# Side-chain changes in a minibinder against an ECF sigma factor

The binder covered a helical face of its target, where a patch of aromatic side chains lay between acidic and basic residues. The target was an RNA polymerase sigma-70 factor of the ECF subfamily from Chitinophaga terrae, possibly a single domain of it.

Target sequence: MDQLLLGVKNNEEPAFEQVYKLKREKVLAFFYKKTRSVDDAADLMQSVFFRFWKYRHTIDVYATIDQHLFQLAKHVYIDYLRTSKRHANEPIEAHEFPADENNYDYLERESVLYHLKSEAPLNQRIFLLNKLHGYSYQQIAHLLSMPVKSIDNYINKTLKRLRKKLN

Starting minibinder, 87 residues: DSEELEMAIIFLEEEIADVQEVIQVLRELLQEVKKASGGGGGSDESKEFEEELKDKIKFWKMVLRVLKKELEEVEEEFDDDDDDDDD

Predicted structure:
Amino acid sequence: MDQLLLGVKNNEEPAFEQVYKLKREKVLAFFYKKTRSVDDAADLMQSVFFRFWKYRHTIDVYATIDQHLFQLAKHVYIDYLRTSKRHANEPIEAHEFPADENNYDYLERESVLYHLKSEAPLNQRIFLLNKLHGYSYQQIAHLLSMPVKSIDNYINKTLKRLRKKLN
Amino acid sequence: DSEELEMAIIFLEEEIADVQEVIQVLRELLQEVKKASGGGGGSDESKEFEEELKDKIKFWKMVLRVLKKELEEVEEEFDDDDDDDDD
């Protein structure tokens, strides 16, 4: 039985902090080898640890920390690939949905937020920073250390998916 | 070595600032969700999202604490590397 896993399962923040300190570099290196992007690898690594904390009550304390983290890493990476493939395959037409983008204050906030949960964590963060908090694409790019074009692409893809779910 | 430690300090300070901004954004989002839900009159989905935001803020606060502790450790090691004249 792993004592750190037991601590995390029982909502003990110092136990989580110790797991994060011990394992973040290993998880980061895993994602860097797969994405070749420091920024993407960092975001994916944080997504793993967020899911580890979020689903902490389901932890099997007789498994290893690595077994839990890298099982989560597989799921996070698969979600990343799904988002990346759609992004690469869709044309960039900046004016394609100008009216729909300007009409987001007409959508039910709760319905948008509910469906946003199915988005990858990076997409959720970018979308909320822009649409709820009013940060410009340039501000978000600076905050998250991402290219402005990437921010624009993520927001437009998220808008398209949300429109489908709300129809 | 002194140059490597100084670079580590700069990178940790940038990471800390980035995490602090994320926490700020999430706190503002939580306030907006609370206003939209009427505090206690919202739907079950709205309350679930509110709790998810609180849990996400807690997560980033834990990350922030780890980064701040790492910065303190690097800063102490950097001070020990210098010829210091502080008493």

All structures and outcomes described here were predicted by computation, and none was measured experimentally. The binder's second helix made most of the starting contacts. A script chose each candidate's changes and applied them to the parent, the best design up to that point. Headings name binder residues.

## Tyrosine in place of Leu29, aspartate in place of Glu45, asparagine in place of Met62

Binder Leu29, in the first helix, touched target Leu128. In the second, Glu45 had no lasting partner, while Met62 lay against target Glu13, Phe16, Glu17 and Trp53. The predicted loss was large, and the candidate could not be placed reliably. A short, polar asparagine may have suited methionine's site poorly, though its effect was not isolated.

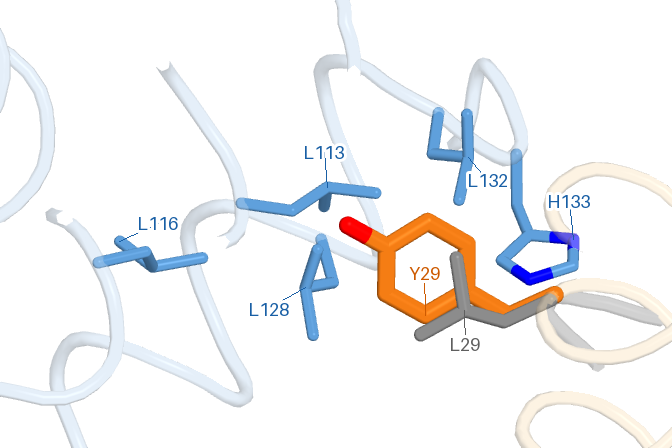
Tyrosine (orange) in place of Leu29 (gray), overlaid on the parent's pose near target Leu128, Leu132 and His133 (blue). These views use one predicted model apiece and draw its polar contacts as dashes; the text follows the consensus of the predictions, so the two can differ.

## Aspartate in place of Glu15, tyrosine in place of Phe59, glutamate in place of Arg65

Binder Glu15 formed a salt bridge with target Arg24, as binder Arg65 did with target Glu13 and Glu17. Binder Phe59 sat among target Phe16, Phe49, Phe50 and Trp53. The modelled interface deteriorated sharply, leaving no dependable pose. Glutamate facing two acidic residues was one plausible cause.

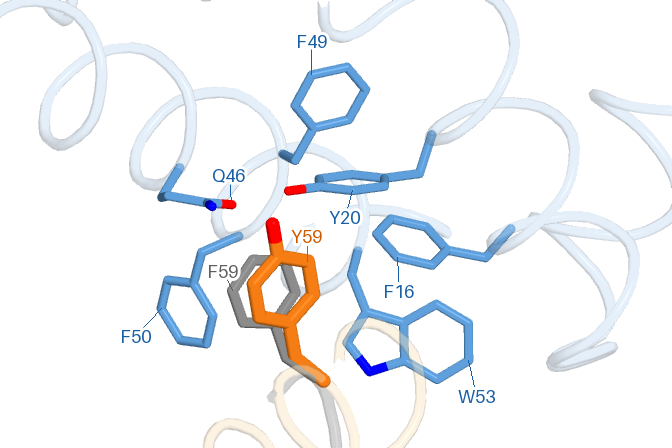
Tyrosine in place of Phe59, overlaid on the parent's pose beside target Phe16, Phe49, Phe50 and Trp53.

## Tyrosine in place of Phe59

This candidate added only a hydroxyl to the binder ring within the target's aromatic patch. That sufficed for a large predicted loss, with the binder's position uncertain. Burying a polar group in this snug, oily site was probably costly.

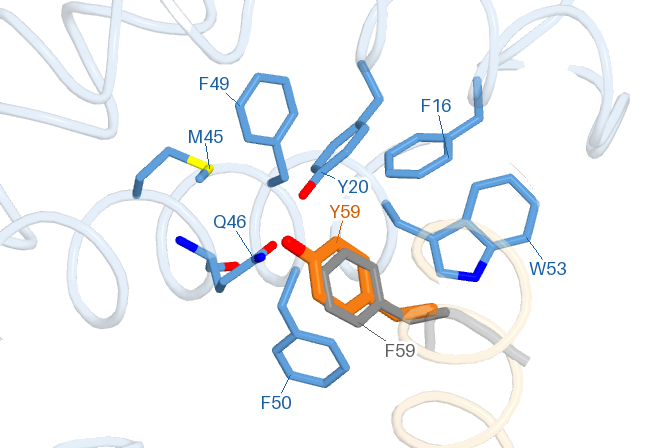
Tyrosine in place of Phe59, overlaid on the parent's pose near target Phe16, Met45, Gln46 and Phe49.

## Arginine in place of Lys56, alanine in place of Glu73

On the binder's second helix, Lys56 rested on target Phe50, and Glu73 paired with target Lys21. Together the changes were expected to hurt badly, and no trustworthy pose emerged. Alanine could not keep the salt bridge, and arginine's broader tip may have fitted poorly; either could have been responsible.

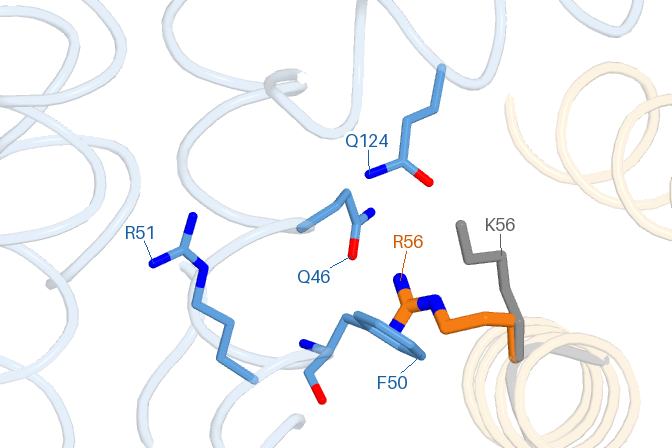
Arginine in place of Lys56, overlaid on the parent's pose near target Gln46, Phe50 and Arg51.

## Isoleucine in place of Phe11

Phe11, in the binder's first helix, had no consistent contact with the target. The prediction was essentially unchanged, so the parent stayed. Although the binder shifted, isoleucine found no partner either.

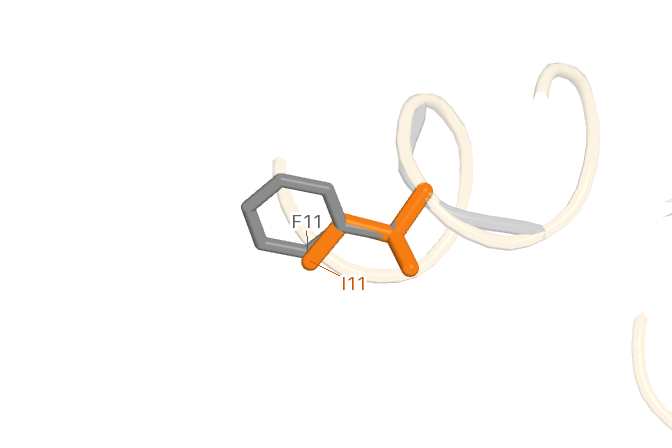
Isoleucine in place of Phe11, with the parent overlaid on the new pose and no target residue nearby.

## Threonine in place of Val25

Val25 was another first-helix residue without a regular target partner. The modelled interaction held level, and the change was dropped. The pose moved, but threonine, similar in shape and more polar, also remained unengaged.

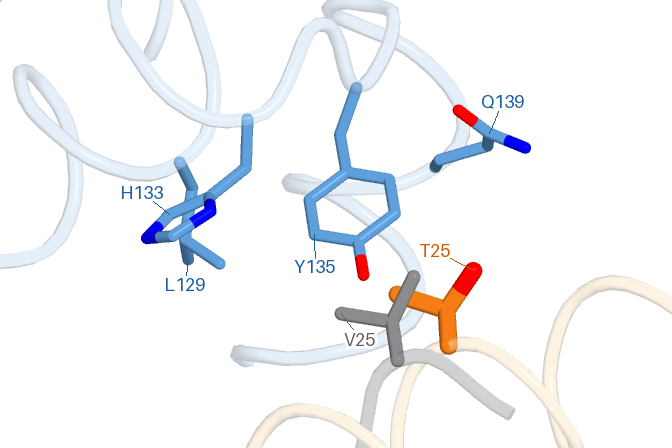
Threonine in place of Val25, with target Leu129, His133, Tyr135 and Gln139.

## Glutamine in place of Glu52, alanine in place of both Phe59 and Arg65

Binder Glu52 had no stable contact, whereas Phe59 filled the aromatic patch and Arg65 bridged target Glu13 and Glu17. A large predicted loss followed, without a credible pose. Stripping away both a ring and a charged group probably removed too much, though their shares could not be separated.

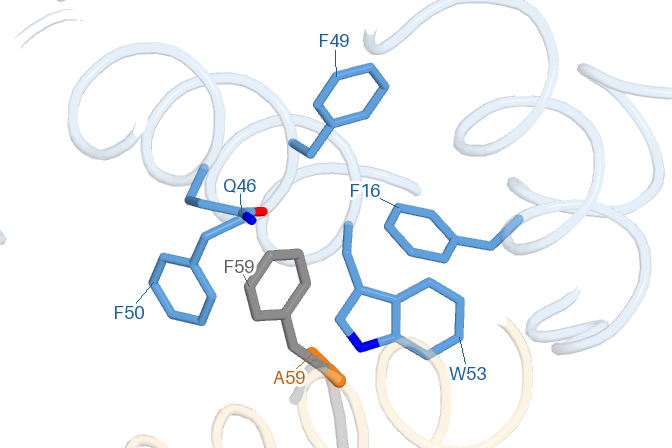
Alanine in place of Phe59, overlaid on the parent's pose among target Phe16, Phe49, Phe50 and Trp53.

## Tyrosine in place of Phe49, leucine in place of Asp55, arginine in place of Met62

The binder's own Phe49 made no persistent contact. Its Asp55 hydrogen-bonded to target Trp53 and paired with target Arg56, and its Met62 lay by target Phe16 and Trp53. The modelled interaction got much weaker, and the placement became unreliable. Arginine may have brought too much bulk and charge to methionine's site, but it was not tested alone.

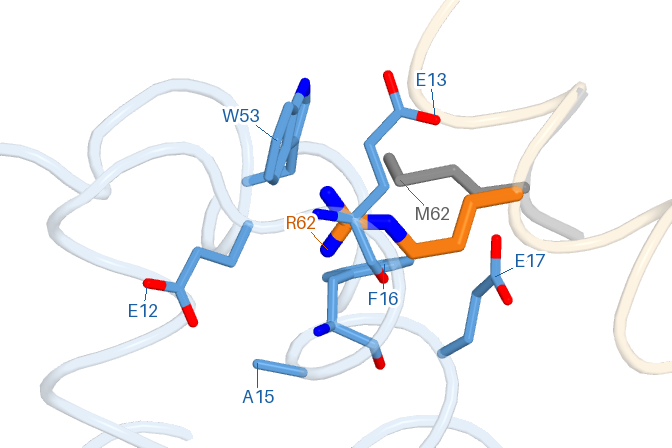
Arginine in place of Met62, overlaid on the parent's pose near target Glu13, Phe16, Glu17 and Trp53.

## Lysine in place of Glu70

Binder Glu70, late in the second helix, formed a salt bridge with target Arg24. Reversing its charge was predicted to be about neutral, and the parent was retained. The binder shifted and lysine had no steady partner, suggesting that this peripheral bridge was dispensable.

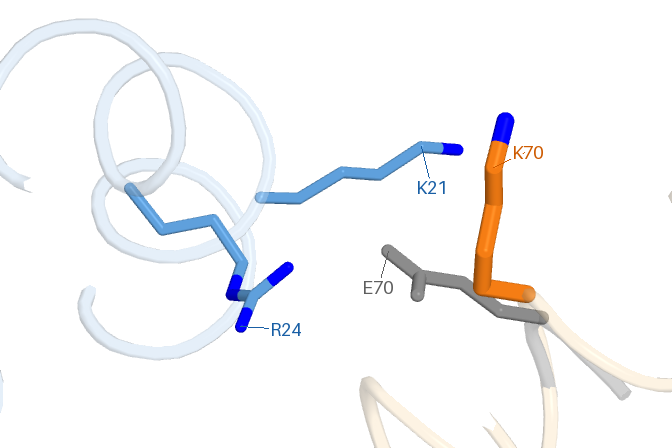
Lysine in place of Glu70, with target Lys21 and Arg24.

## Isoleucine in place of Phe59

The binder ring in the aromatic patch gave way to a smaller, branched hydrocarbon. The modelled interface deteriorated severely, with no convincing pose. Hydrophobicity alone was apparently insufficient where a flat ring could meet other rings.

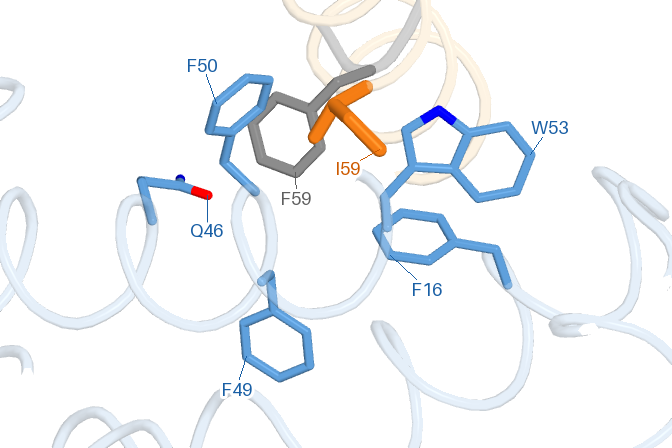
Isoleucine in place of Phe59, overlaid on the parent's pose beside target Phe16, Phe49, Phe50 and Trp53.

## Glutamine in place of Lys58

Binder Lys58, in the second helix, leaned on target Trp53 and formed a salt bridge with target Glu13. The change brought a predicted gain, and this candidate became the parent. Glutamine hydrogen-bonded to Glu13 and stayed against Trp53. As the pose shifted, binder Asp55 lost its links to target Trp53 and Arg56, and binder Phe59 left Trp53. A neutral amide may have suited the edge of that ring, but the contacts alone did not explain the gain.

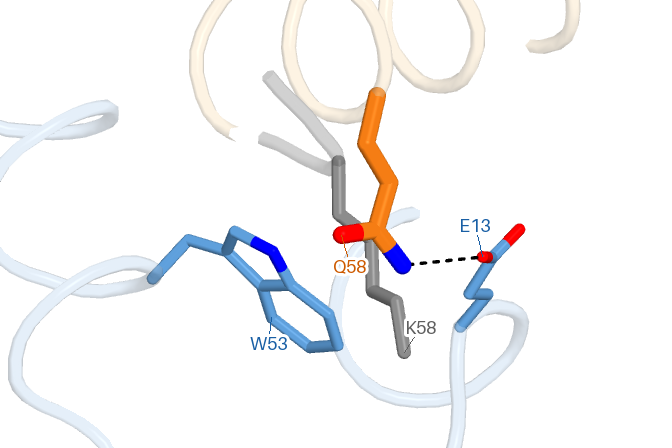
Glutamine in place of Lys58, with target Glu13 and Trp53.

## Glycine in place of Phe59

In the new parent, binder Phe59 touched target Phe16, Phe49 and Phe50. Removing its side chain was expected to hurt greatly, and the binder had no reliable position. Glycine presumably emptied the pocket and may also have loosened the helix.

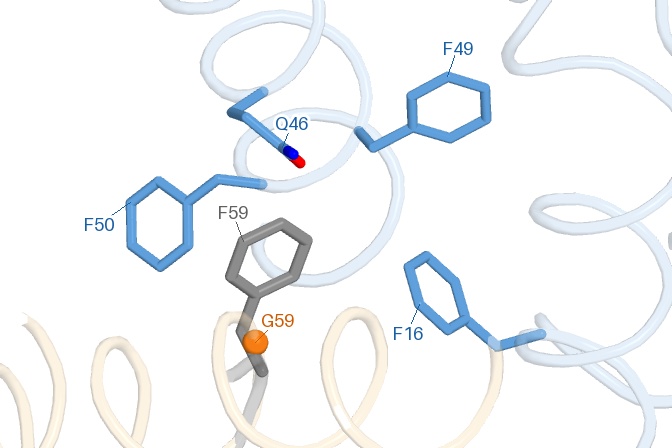
Glycine in place of Phe59, overlaid on the parent's pose near target Phe16, Gln46, Phe49 and Phe50.

## Methionine in place of Glu15, isoleucine in place of Met62, proline in place of Leu67

Binder Glu15 paired with target Arg24, which binder Leu67 only grazed, and Met62 covered target Glu13, Phe16, Glu17 and Trp53. The result was a large predicted loss. In the shifted pose, isoleucine kept methionine's partners, while the other new residues had none. Target Trp53 regained binder Phe59 but lost its packing with Gln58. Proline, which disrupts helical hydrogen bonding, was the likeliest cause, though unproven.

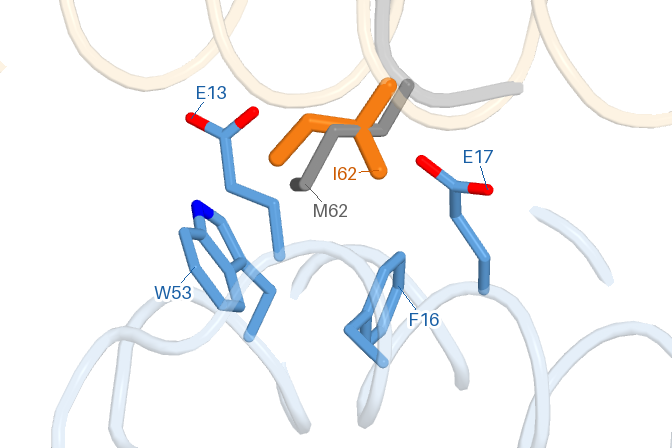
Isoleucine in place of Met62, with the parent overlaid on the new pose near target Glu13, Phe16, Glu17 and Trp53.

## Lysine in place of Glu15, aspartate in place of Glu48

Glu15, in the binder's first helix, still bridged to target Arg24; Glu48, in the second, had no regular partner. The modelled interaction got stronger, and both changes were carried forward. Neither new residue made a lasting contact, and binder Val66 moved off target Lys21. The contacts offered no explanation, and neither change could be credited separately.

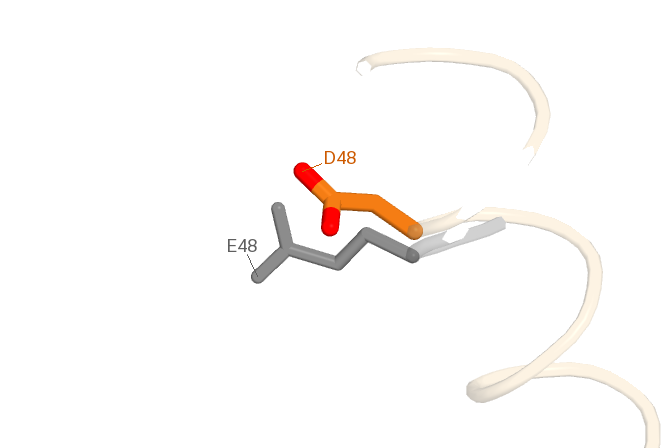
Aspartate in place of Glu48, with the parent overlaid on the new pose and no target residue nearby.

## Isoleucine in place of Phe11, leucine in place of Glu14, aspartate in place of Glu70

Binder Phe11 and Glu14 lacked stable contacts, while Glu70 paired with target Arg24. The modelled interface improved, making this candidate the parent. In a shifted pose, binder Leu14 settled against target Leu129, Tyr135 and Leu143, and binder Ile11 met target His133. Binder Leu14 and Lys15 made backbone hydrogen bonds with Tyr135, and Asp70 kept the salt bridge.

The first helix had apparently gained a hydrophobic foothold. Since Ile11 alone had been neutral in an earlier parent, leucine was a plausible contributor, but the gain belonged to the set.

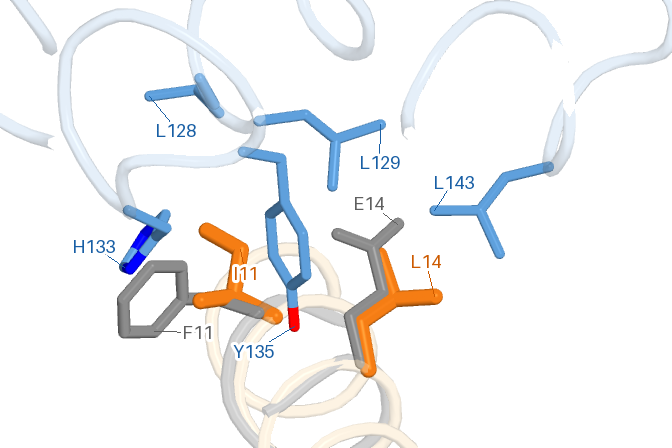
Leucine in place of Glu14 and isoleucine in place of Phe11, with the parent overlaid on the new pose near target Leu129, His133, Tyr135 and Leu143.

## Tyrosine in place of Phe59, in the updated parent

Binder Phe59 now contacted target Phe16, Gln46, Phe49 and Phe50. The change gave a predicted loss and was discarded. Tyrosine kept the aromatic neighbours and hydrogen-bonded to the side chain and backbone of Gln46. However, the binder shifted, losing first-helix contacts with target His133 and Leu143 and the bond from its Lys15 to target Tyr135. The new hydrogen bonds seemingly did not repay the cost of accommodating the hydroxyl.

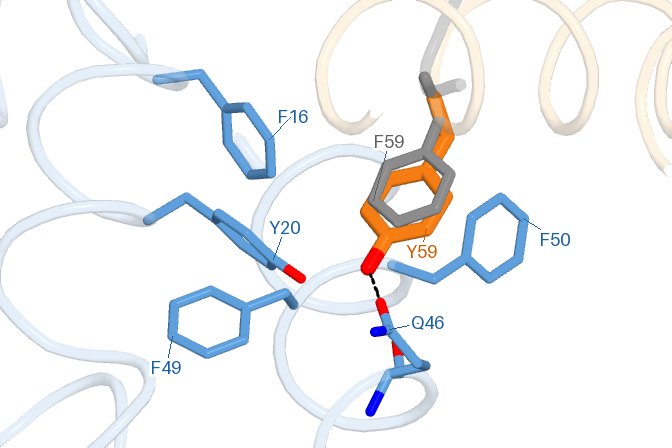
Tyrosine in place of Phe59, with target Phe16, Tyr20, Gln46, Phe49 and Phe50.

## Alanine in place of Gln24

Gln24, in the binder's first helix, had no enduring target contact. The predicted outcome was about even, leaving the parent in place. Alanine was also unengaged, and the shifted pose lost the same first-helix contacts as the previous candidate, suggesting that those particular contacts mattered little.

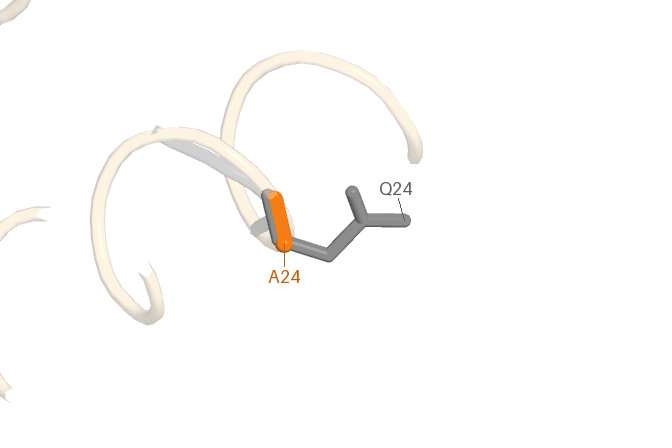
Alanine in place of Gln24, with the parent overlaid on the new pose and no target residue nearby.

## Leucine in place of Asp55

Binder Asp55, without its original polar links, now rested against target Phe50. Leucine was expected to help, and it was kept. It touched target Phe50, Trp53 and Lys54, probably covering the rings and lysine's hydrocarbon stem better than a carboxylate could. Its earlier appearance in a large predicted loss may have reflected the accompanying changes or the different parent.

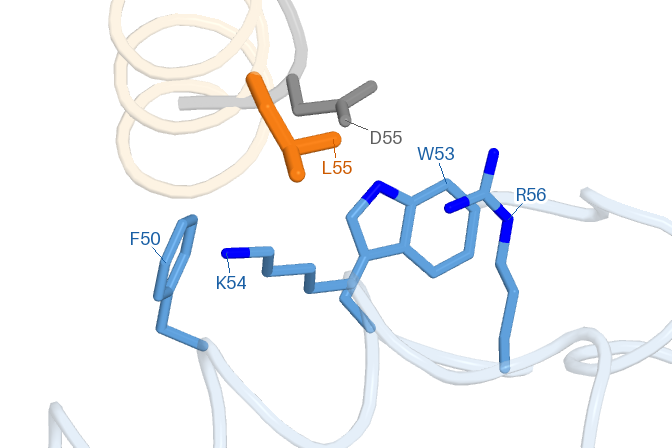
Leucine in place of Asp55, with target Phe50, Trp53, Lys54 and Arg56.

## The resulting design and what the target favored

That last candidate was the best overall, with a confidently modelled interface and a large predicted gain over the start. It carried Ile11, Leu14, Lys15, Asp48, Leu55, Gln58 and Asp70.

Final sequence: DSEELEMAIIILELKIADVQEVIQVLRELLQEVKKASGGGGGSDESKDFEEELKLKIQFWKMVLRVLKKDLEEVEEEFDDDDDDDDD

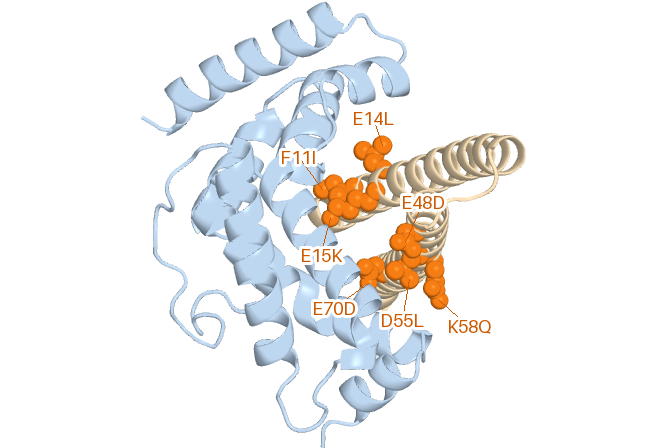
The whole final complex, with the target pale blue, the binder pale orange and side chains differing from the start as orange spheres.

The predictions favored a binder helix with phenylalanine at position 59, set against target Phe16, Gln46, Phe49 and Phe50. Beside it, they preferred leucine at 55 over target Phe50 and Trp53, and glutamine at 58, finally hydrogen-bonded to target Glu13 and Trp53. Binder Met62, Val63 and Val66 continued the nonpolar stripe toward target Tyr20. Aliphatic residues at binder positions 11 and 14 were favored as part of a combined change.

Complementary charges bordered the modelled core: binder Arg65 met target Glu13 and Glu17, binder Glu52 met target Lys54, and binder Asp70 and Glu73 met target Lys21. Salt bridges to target Arg24 appeared individually dispensable.

The predictions argued most clearly against tyrosine, isoleucine or glycine at binder position 59. On weaker evidence from combined changes, they also disfavored polar or charged residues at 62, losing Arg65, pairing arginine at 56 with alanine at 73, and proline within the second helix.